# Side-chain preferences of a nanobody against antibiotic biosynthesis monooxygenase

A proline in a loop of antibiotic biosynthesis monooxygenase lay at the centre of the site studied here. Around it were a short strand, a turn containing two glycines, hydrophobic side chains from neighbouring helices and a proline-rich loop.

Target sequence: MYAFTQDVPIDAAFYQRIIDGLGDDVPDGLISHLAFELPDGGLRYVDVWESEAHWDRFSEERLHPVVHPLLAELLGAAPPEPPRTELSAVDHWGATGRTRPVRAAGS

Starting nanobody sequence: EVQLLESGGGEVQPGGSLRLSCAASGFTLSIPGMSWYRQAPGKQREWVSVIVGEKYIYYAESVKGRFTISRDNAKNTLYLQMSSLRAEDTAVYYCTSLEHRFFVSPDSFKYWGQGTLVTVKP

Here is the predicted structure of the unmutated complex.
Amino acid sequence: MYAFTQDVPIDAAFYQRIIDGLGDDVPDGLISHLAFELPDGGLRYVDVWESEAHWDRFSEERLHPVVHPLLAELLGAAPPEPPRTELSAVDHWGATGRTRPVRAAGS
Amino acid sequence: EVQLLESGGGEVQPGGSLRLSCAASGFTLSIPGMSWYRQAPGKQREWVSVIVGEKYIYYAESVKGRFTISRDNAKNTLYLQMSSLRAEDTAVYYCTSLEHRFFVSPDSFKYWGQGTLVTVKP
Repeated sequence: MYAFTQDVPIDAAFYQRIIDGLGDDVPDGLISHLAFELPDGGLRYVDVWESEAHWDRFSEERLHPVVHPLLAELLGAAPPEPPRTELSAVDHWGATGRTRPVRAAGS
Repeated sequence: EVQLLESGGGEVQPGGSLRLSCAASGFTLSIPGMSWYRQAPGKQREWVSVIVGEKYIYYAESVKGRFTISRDNAKNTLYLQMSSLRAEDTAVYYCTSLEHRFFVSPDSFKYWGQGTLVTVKP
């Protein structure tokens, strides 16, 4: 299980352009993706993936090809992705039940 | 009305340093995202650096490690500290501003200064 938060300096409308570019297919290995508006602007993502490798593949193959052109249109270049803060998952509950129990020791 | 005025340009030898300033006025509610662009003779304008909010600072790869963007919010002044200057840094440098604190859609840098010339002699 690979979990993180990421604060991004965009609004919900810019986020929708990214979502439109990604299409409807749920990424392989995605467990949960939440995007929240922050009180002072920008968004906070909260992501849970089956593994970091699933996230890395999605990010490289699908996300960056959509996001980099949008940022290049705005800035003339694609700046580095904002940093992710990795989280150690303790528990996860969804509407269909509880998922992702205890993280393996020493992993 | 928003006004941006650059200063600090000049002539410098390779390896030298300059600090550009951009005095801003006319913002009403919050300090917007601000950026530096540059345009060399005969070339398209290119992005140099941007500061958005308190923690989002980005640089073009060509200037990373040599230039530092910063902002004094009490003075409404944007800075660009340039060091290890090279001939390819010769350009007119423009201070620019978004309308909002963060990137929004549709978005563009709406307000532009007149520019300040930086010349790095070969």

All structures and binding changes were computed predictions, and none was measured. Residues were numbered sequentially along each chain, without an antibody numbering scheme.

The starting binder engaged the target's Pro9 with two of its variable loops, CDR2 and CDR3, while its framework residue Trp47 rested on target Leu75, Ala77 and Pro79. Each step made one or more swaps in the running best, initially this design.

## 1. Positions 103 and 107

Two CDR3 residues were swapped, phenylalanine 103 to histidine and aspartate 107 to serine. Phe103 had formed backbone hydrogen bonds with target Pro9 and Asp11 and nestled against Pro9, Ile10, Leu74 and Leu75, whereas Asp107 had only grazed Leu74. Introducing the pair decreased predicted affinity. No reliable pose emerged, possibly because polar histidine suited this hydrophobic patch poorly.

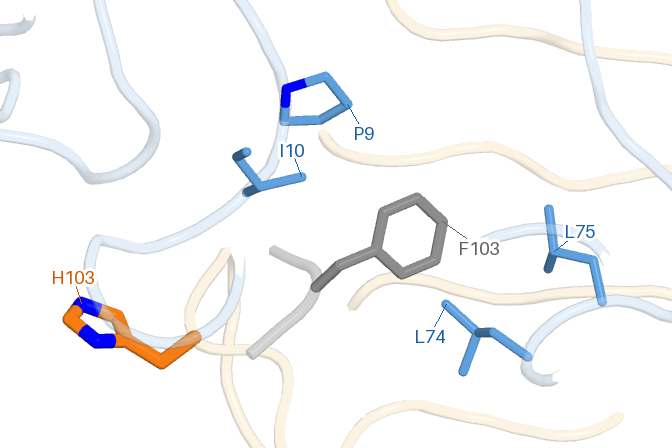
Phenylalanine 103 to histidine, overlaid on the earlier pose, with the old side chain gray, the new one orange and target Pro9, Ile10, Leu74 and Leu75 blue. These views use one predicted model apiece and draw its polar contacts as dashes; the description keeps to bonds found in a majority of the models.

## 2. Positions 56, 103 and 107

Phenylalanine 103 to histidine recurred, alongside tyrosine 56 to aspartate and aspartate 107 to glycine. In CDR2, Tyr56 had lain along target Asp7, Val8 and Pro9, hydrogen-bonding to the Asp7 backbone. The result was a predicted setback. The binder could not be placed confidently, and a new carboxylate near Asp7 may have added repulsion to the loss of packing.

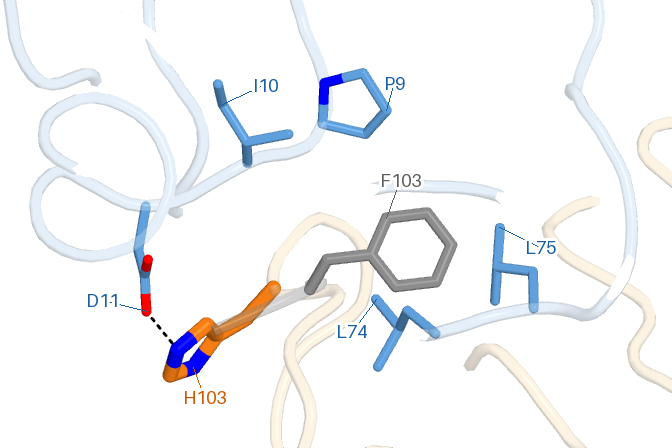
Phenylalanine 103 to histidine beside target Pro9, Ile10, Asp11, Leu74 and Leu75.

## 3. Positions 102 and 103

This step changed phenylalanine 102 to tyrosine and phenylalanine 103 to valine. The first ring had contacted target Pro9, Gly41 and Gly42, and the second had reached the helical leucines. Modelled with the target, the variant seemed a weaker binder. Its pose was uncertain; valine may have been too short for the patch, although neither swap was tested alone.

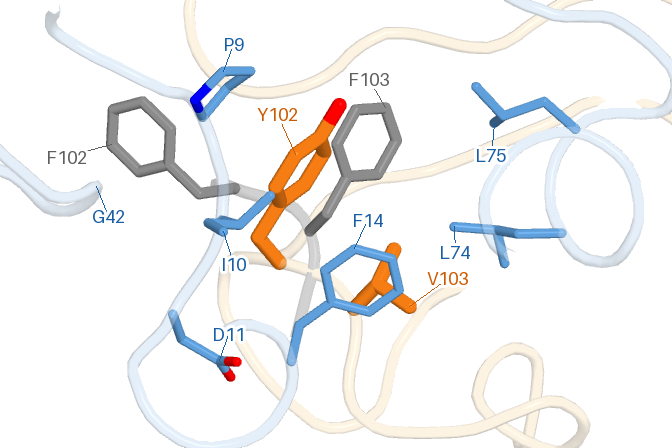
Phenylalanine 102 to tyrosine and phenylalanine 103 to valine near target Pro9, Gly42, Leu74 and Leu75.

## 4. Position 102

A single swap, phenylalanine 102 to alanine, removed the ring lying against the target's Pro9 and glycine turn. The consequence was weakened binding in the prediction. No dependable pose remained, suggesting that a methyl group filled too little of this space.

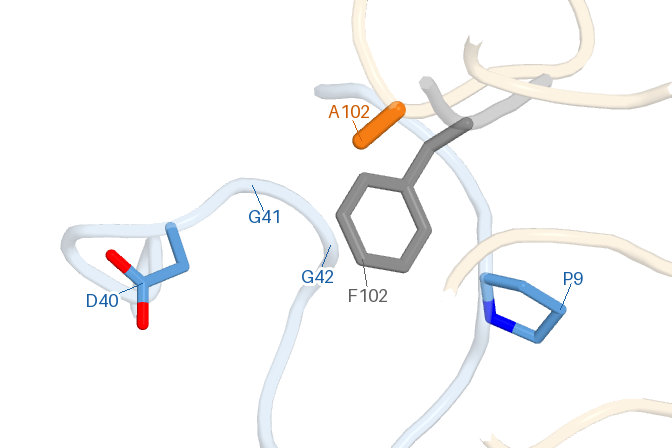
Phenylalanine 102 to alanine with target Pro9, Asp40, Gly41 and Gly42.

## 5. Positions 56, 58 and 102

Three swaps came together: tyrosine 56 to phenylalanine, tyrosine 58 to phenylalanine and phenylalanine 102 to valine. Tyr58 in CDR2 had rested on target Pro79 and Pro80, and the other two on Pro9 and nearby residues. Introducing them greatly increased predicted affinity, and the variant became the running best.

Phe56 kept its packing without the hydrogen bond, Phe58 met target Pro79 and Pro82, and Val102 fitted against Pro9, Ile10, Asp11 and Gly41. The binder's Arg101 and Ser105 also gained contacts with target Asp40 and Arg17, respectively. Less polar rings and a compact branched residue may have seated both loops better, but the gain belonged to the combination.

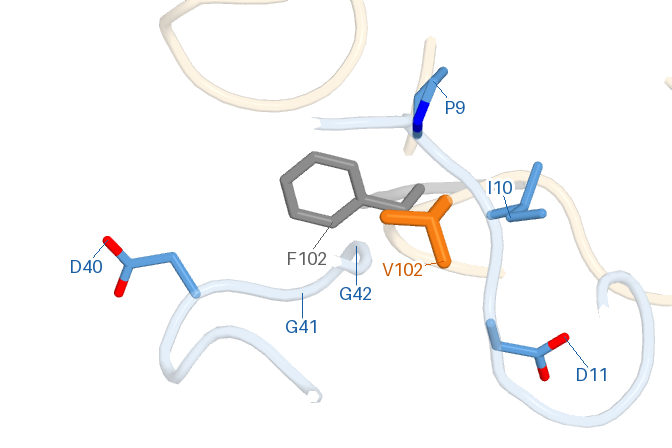
Phenylalanine 102 to valine among target Pro9, Ile10, Asp11 and Gly41.

## 6. Positions 58 and 100

Phenylalanine 58 to tyrosine was paired with histidine 100 to glycine. Phe58 had touched the target's proline-rich loop, while His100 in CDR3 had no lasting contact. Together they amounted to a large predicted setback. The complex lacked a trustworthy pose. Since the starting design had accommodated Tyr58, a CDR3 loosened by glycine was a plausible cause.

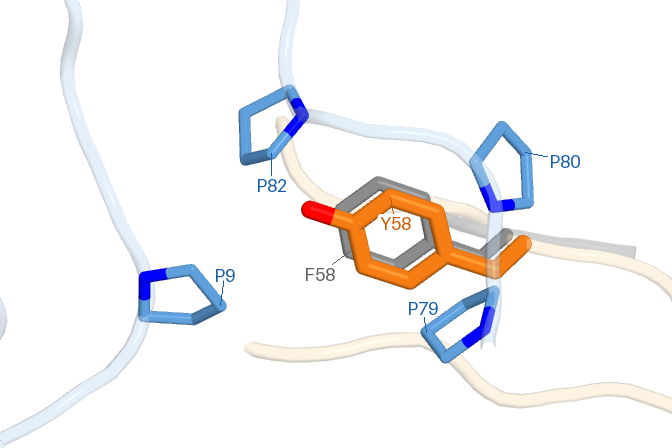
Phenylalanine 58 to tyrosine beside target Pro9, Pro79, Pro80 and Pro82.

## 7. Position 103

Phenylalanine 103 to leucine replaced a ring that by now touched target Phe14 as well as Pro9, Ile10, Leu74 and Leu75. The modelled variant appeared to bind more weakly. Leu103 packed only against Pro9 and Leu74 and lost the backbone hydrogen bond to Asp11, so in this background the smaller residue probably anchored the loop less securely.

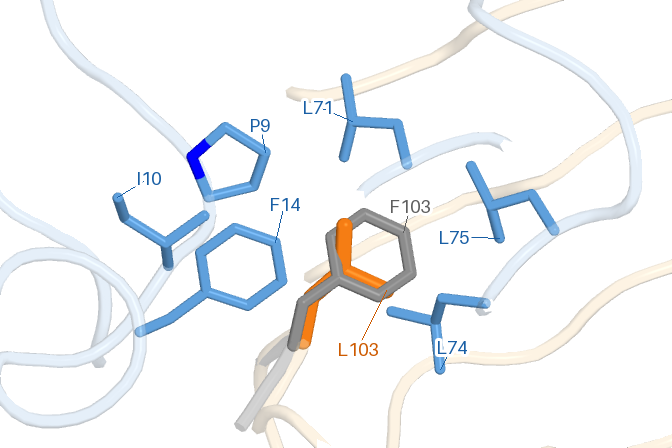
Phenylalanine 103 to leucine with target Pro9, Ile10, Phe14, Leu74 and Leu75.

## 8. Positions 102, 103 and 107

The swaps were valine 102 to arginine, phenylalanine 103 to isoleucine and aspartate 107 to glutamate. Val102 and Phe103 had both engaged the target from Pro9 to Asp11, with Asp107 at the margin. The computed consequence was greatly weakened binding. No convincing pose was found, perhaps because long, charged arginine could not occupy valine's place.

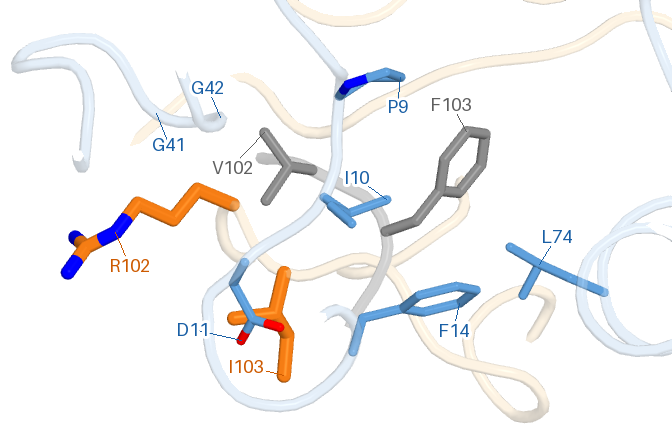
Valine 102 to arginine and phenylalanine 103 to isoleucine, overlaid on the earlier pose, near target Pro9, Ile10, Asp11 and Leu74.

## 9. Positions 58 and 103

Phenylalanine 58 to leucine and phenylalanine 103 to tyrosine altered the rings facing the target's proline-rich loop and hydrophobic patch, respectively. Introducing both sharply decreased predicted affinity. The binder's placement became unreliable. Leucine offered no flat face to the prolines and tyrosine may have buried an unpaired hydroxyl; either could have been responsible.

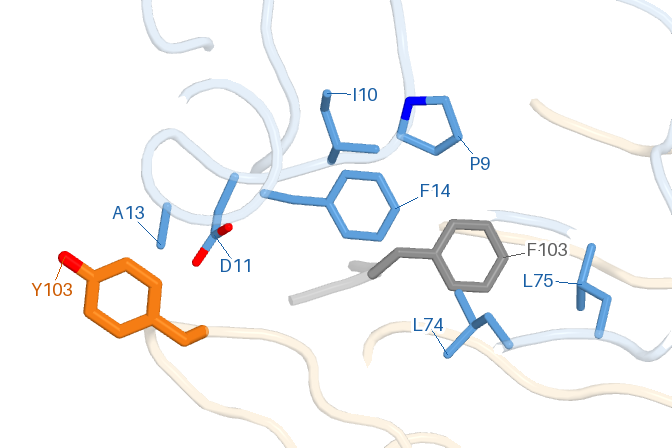
Phenylalanine 103 to tyrosine, overlaid on the earlier pose, beside target Ile10, Phe14, Leu74 and Leu75.

## 10. Positions 58, 103 and 108

The same rings were swapped differently, phenylalanine 58 to tyrosine and phenylalanine 103 to isoleucine, together with serine 108 to glutamate. Ser108 in CDR3 had merely brushed target Leu74. Overall, this was a predicted setback.

Tyr58 retained target Pro79 and Pro82, Glu108 stayed peripheral, and the binder's Phe109 gained contact with Leu74. Ile103 kept its backbone hydrogen bonds but no longer reached target Leu75, so incomplete filling of the patch may have contributed.

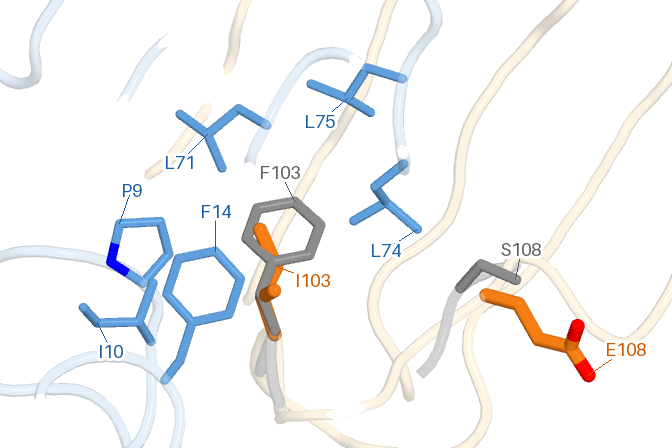
Phenylalanine 103 to isoleucine and serine 108 to glutamate near target Ile10, Phe14, Leu74 and Leu75.

## 11. Position 53

Glycine 53 to alanine added a methyl group at a CDR2 position without persistent target contact. In the modelled complex the variant seemed a stronger binder, and it became the running best. Ala53 only skimmed target Asp40. The binder's Lys55 lost its packing against Asp7 but also left the vicinity of target Arg44, so reduced repulsion or a stiffer loop could have explained the gain.

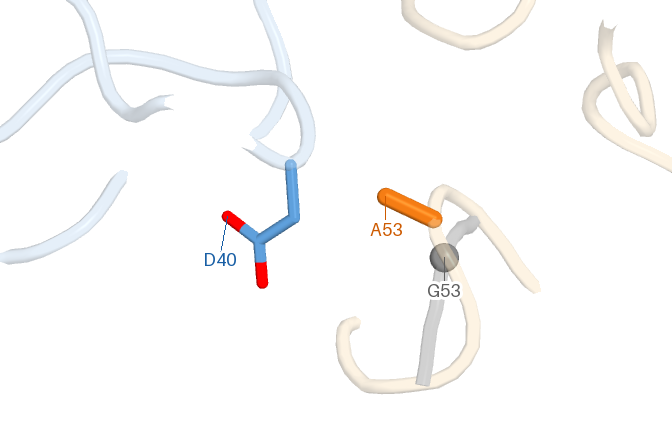
Glycine 53 to alanine beside target Asp40.

## 12. Position 56

Phenylalanine 56 to tyrosine restored a hydroxyl to the ring lying along target Asp7, Val8 and Pro9. Predicted binding weakened as a consequence. Tyr56 touched the same residues without regaining its original hydrogen bond. The hydroxyl presumably gave up water without finding a partner, which suggested that its removal had contributed in step 5.

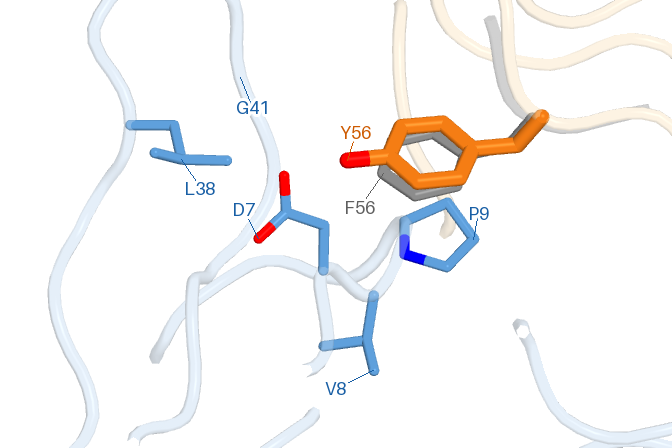
Phenylalanine 56 to tyrosine with target Asp7, Val8, Pro9, Leu38 and Gly41.

## 13. Position 104

Valine 104 to methionine lengthened a CDR3 side chain that had rested against target Asp11. Introducing it left predicted affinity essentially unchanged, and it was not retained. Met104 still touched Asp11, and the binder's Phe103 reached target Leu71. Extra hydrophobic bulk apparently offered little beside a carboxylate.

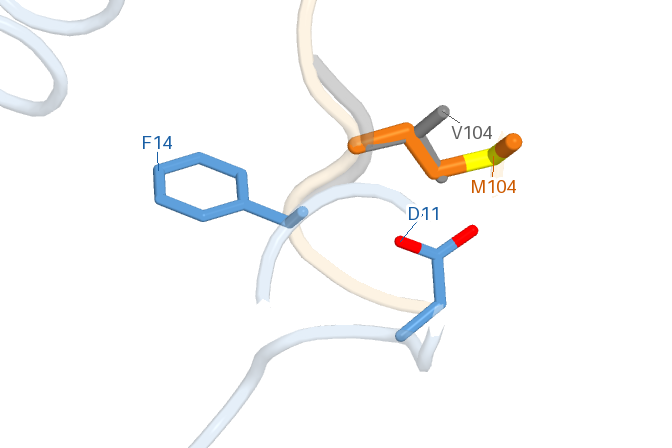
Valine 104 to methionine beside target Asp11 and Phe14.

## 14. Positions 31 and 53

Isoleucine 31 to serine was combined with alanine 53 to asparagine. Ile31 in CDR1 had made no stable contact, and Ala53 had grazed target Asp40. On balance the change was predicted to be neutral, and the running best stood.

Asn53 hydrogen-bonded to the backbone of target Gly41, and Phe103 reached target Leu71. However, the binder's Arg101 lost its hydrogen bond and packing with Asp40, Val104 left Asp11, and Lys55 again approached Arg44. These gains and losses may have cancelled.

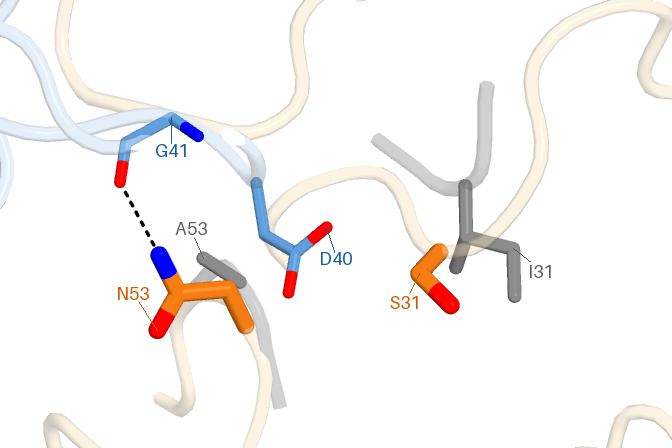
Alanine 53 to asparagine and isoleucine 31 to serine, with target Asp40 and Gly41.

## 15. Positions 52 and 104

This step changed valine 52 to methionine in CDR2 and valine 104 to serine in CDR3. The valines had touched target Pro9 and Asp11, respectively. Modelled with the target, the variant appeared to bind more strongly and was carried forward as the running best.

Met52 stayed on Pro9, while Ser104 formed a hydrogen bond with Asp11. The binder's Val102 gained target Gly42, Phe103 exchanged packing on Pro9 for Leu71, and Lys55 lay near Arg44 again. A polar partner for Asp11 was a likely benefit, though it could not be separated from the effect of methionine.

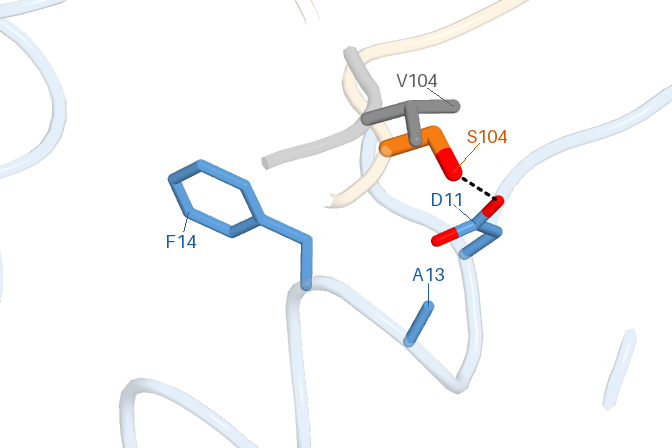
Valine 104 to serine beside target Asp11, Ala13 and Phe14.

## 16. Position 56

Phenylalanine 56 to isoleucine removed a ring that now spanned target Asp7, Val8, Pro9 and Gly42. The consequence was much weaker predicted binding. Ile56 retained only Pro9, and the binder's Lys55 lost its salt bridge to Asp7. New contacts from binder Leu98 to target Leu74 and from Phe103 to Pro9 did not compensate. A branched side chain probably could not cover the strand as a flat ring had.

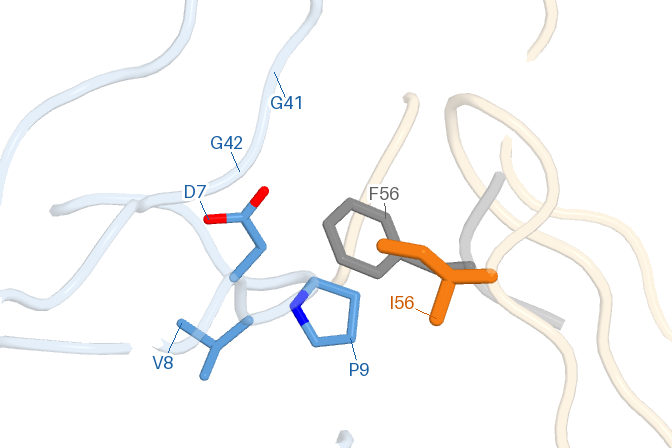
Phenylalanine 56 to isoleucine with target Asp7, Val8, Pro9, Gly41 and Gly42.

## 17. Position 103

Phenylalanine 103 to leucine was repeated in the newer background, where the ring contacted target Ile10, Phe14, Leu71, Leu74 and Leu75. Introducing it left predicted affinity about the same, and the running best kept Phe103. Leucine lost Leu71 and Leu75, while the binder's Asp107 settled against Leu74. Unlike in step 7, the backbone hydrogen bond to target Asp11 survived, perhaps because neighbouring Ser104 now steadied the loop.

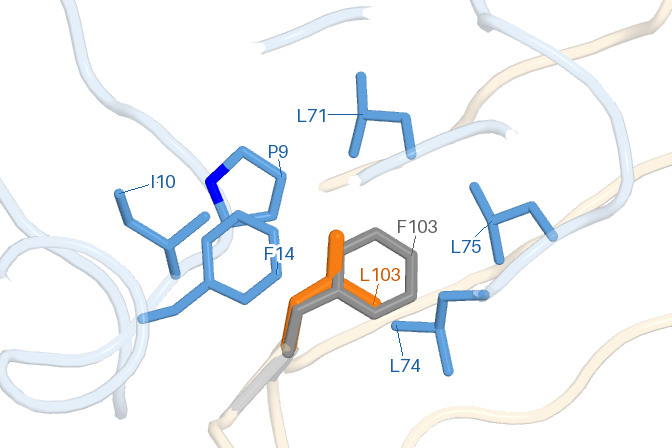
Phenylalanine 103 to leucine among target Ile10, Phe14, Leu71, Leu74 and Leu75.

## 18. Positions 104 and 105

Serine 104 to glycine and serine 105 to alanine removed two CDR3 hydroxyls. Ser104 had hydrogen-bonded to target Asp11, and Ser105 had lain against helical Ala13 and Arg17. The net result was a predicted setback. Ala105 preserved its contacts, whereas Gly104 scarcely reached Asp11 and Phe14, making the lost hydrogen bond and added flexibility the likelier causes.

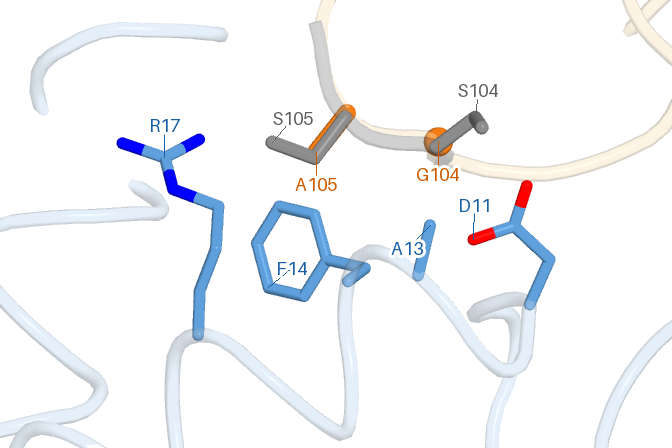
Serine 104 to glycine and serine 105 to alanine near target Asp11, Ala13, Phe14 and Arg17.

## 19. Positions 56 and 58

Both CDR2 phenylalanines were swapped, phenylalanine 56 to valine and phenylalanine 58 to tyrosine. Phe56 had covered the target's strand, and Phe58 its Pro9, Pro79, Pro80 and Pro82. The modelled variant seemed a far weaker binder. It had no credible pose, and comparison with step 16 suggested that losing the ring at position 56 mattered most.

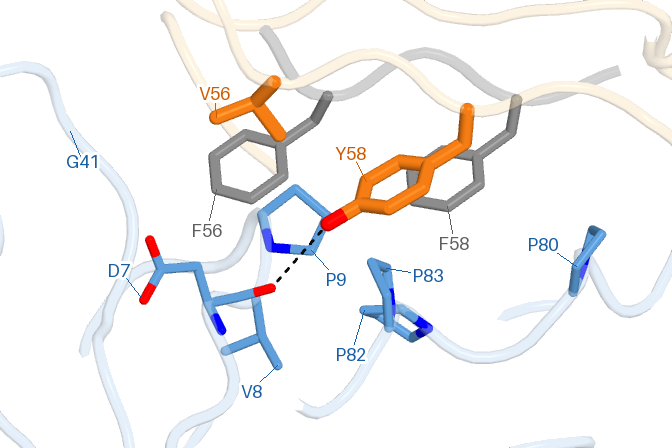
Phenylalanine 56 to valine and phenylalanine 58 to tyrosine near target Asp7, Val8, Pro9, Pro80 and Pro82.

## The best design and the preferences of the site

The design from step 15 was the best overall, with far better predicted binding than the start. It carried Phe56, Phe58 and Val102 from step 5, Ala53 from step 11, and Met52 and Ser104 from step 15.

Final sequence: EVQLLESGGGEVQPGGSLRLSCAASGFTLSIPGMSWYRQAPGKQREWVSVIMAEKFIFYAESVKGRFTISRDNAKNTLYLQMSSLRAEDTAVYYCTSLEHRVFSSPDSFKYWGQGTLVTVKP

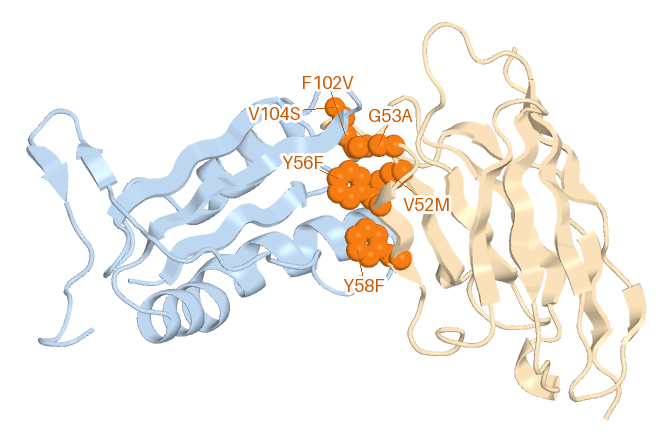
The whole final complex, with the target pale blue, the binder pale orange and side chains that differ from the start as orange spheres.

The predictions favoured a binder that surrounded the target's Pro9 with CDR2 and CDR3, supported by Tyr37, Trp47 and Phe109 around target Leu75. In CDR2, position 56 did best with phenylalanine along the strand, and alanine was preferred to glycine at 53. Phe58 against the proline-rich loop and Met52 on Pro9 belonged to favoured combinations, although neither was tested alone.

In CDR3, the predictions favoured compact, hydrophobic valine at 102 and a small hydrogen-bond donor at 104 facing target Asp11, again on the evidence of combined swaps. Between them, position 103 needed to pair its backbone with the target's loop and fill the hydrophobic patch. Phenylalanine did so most consistently, and leucine matched it only in the final background.

The clearest things to avoid were isoleucine or an added hydroxyl at 56 and alanine at 102. Combinations that placed a charge at 56 or 102, a polar ring or β-branched residue at 103, or glycine at 100 or 104 were also predicted to bind more weakly.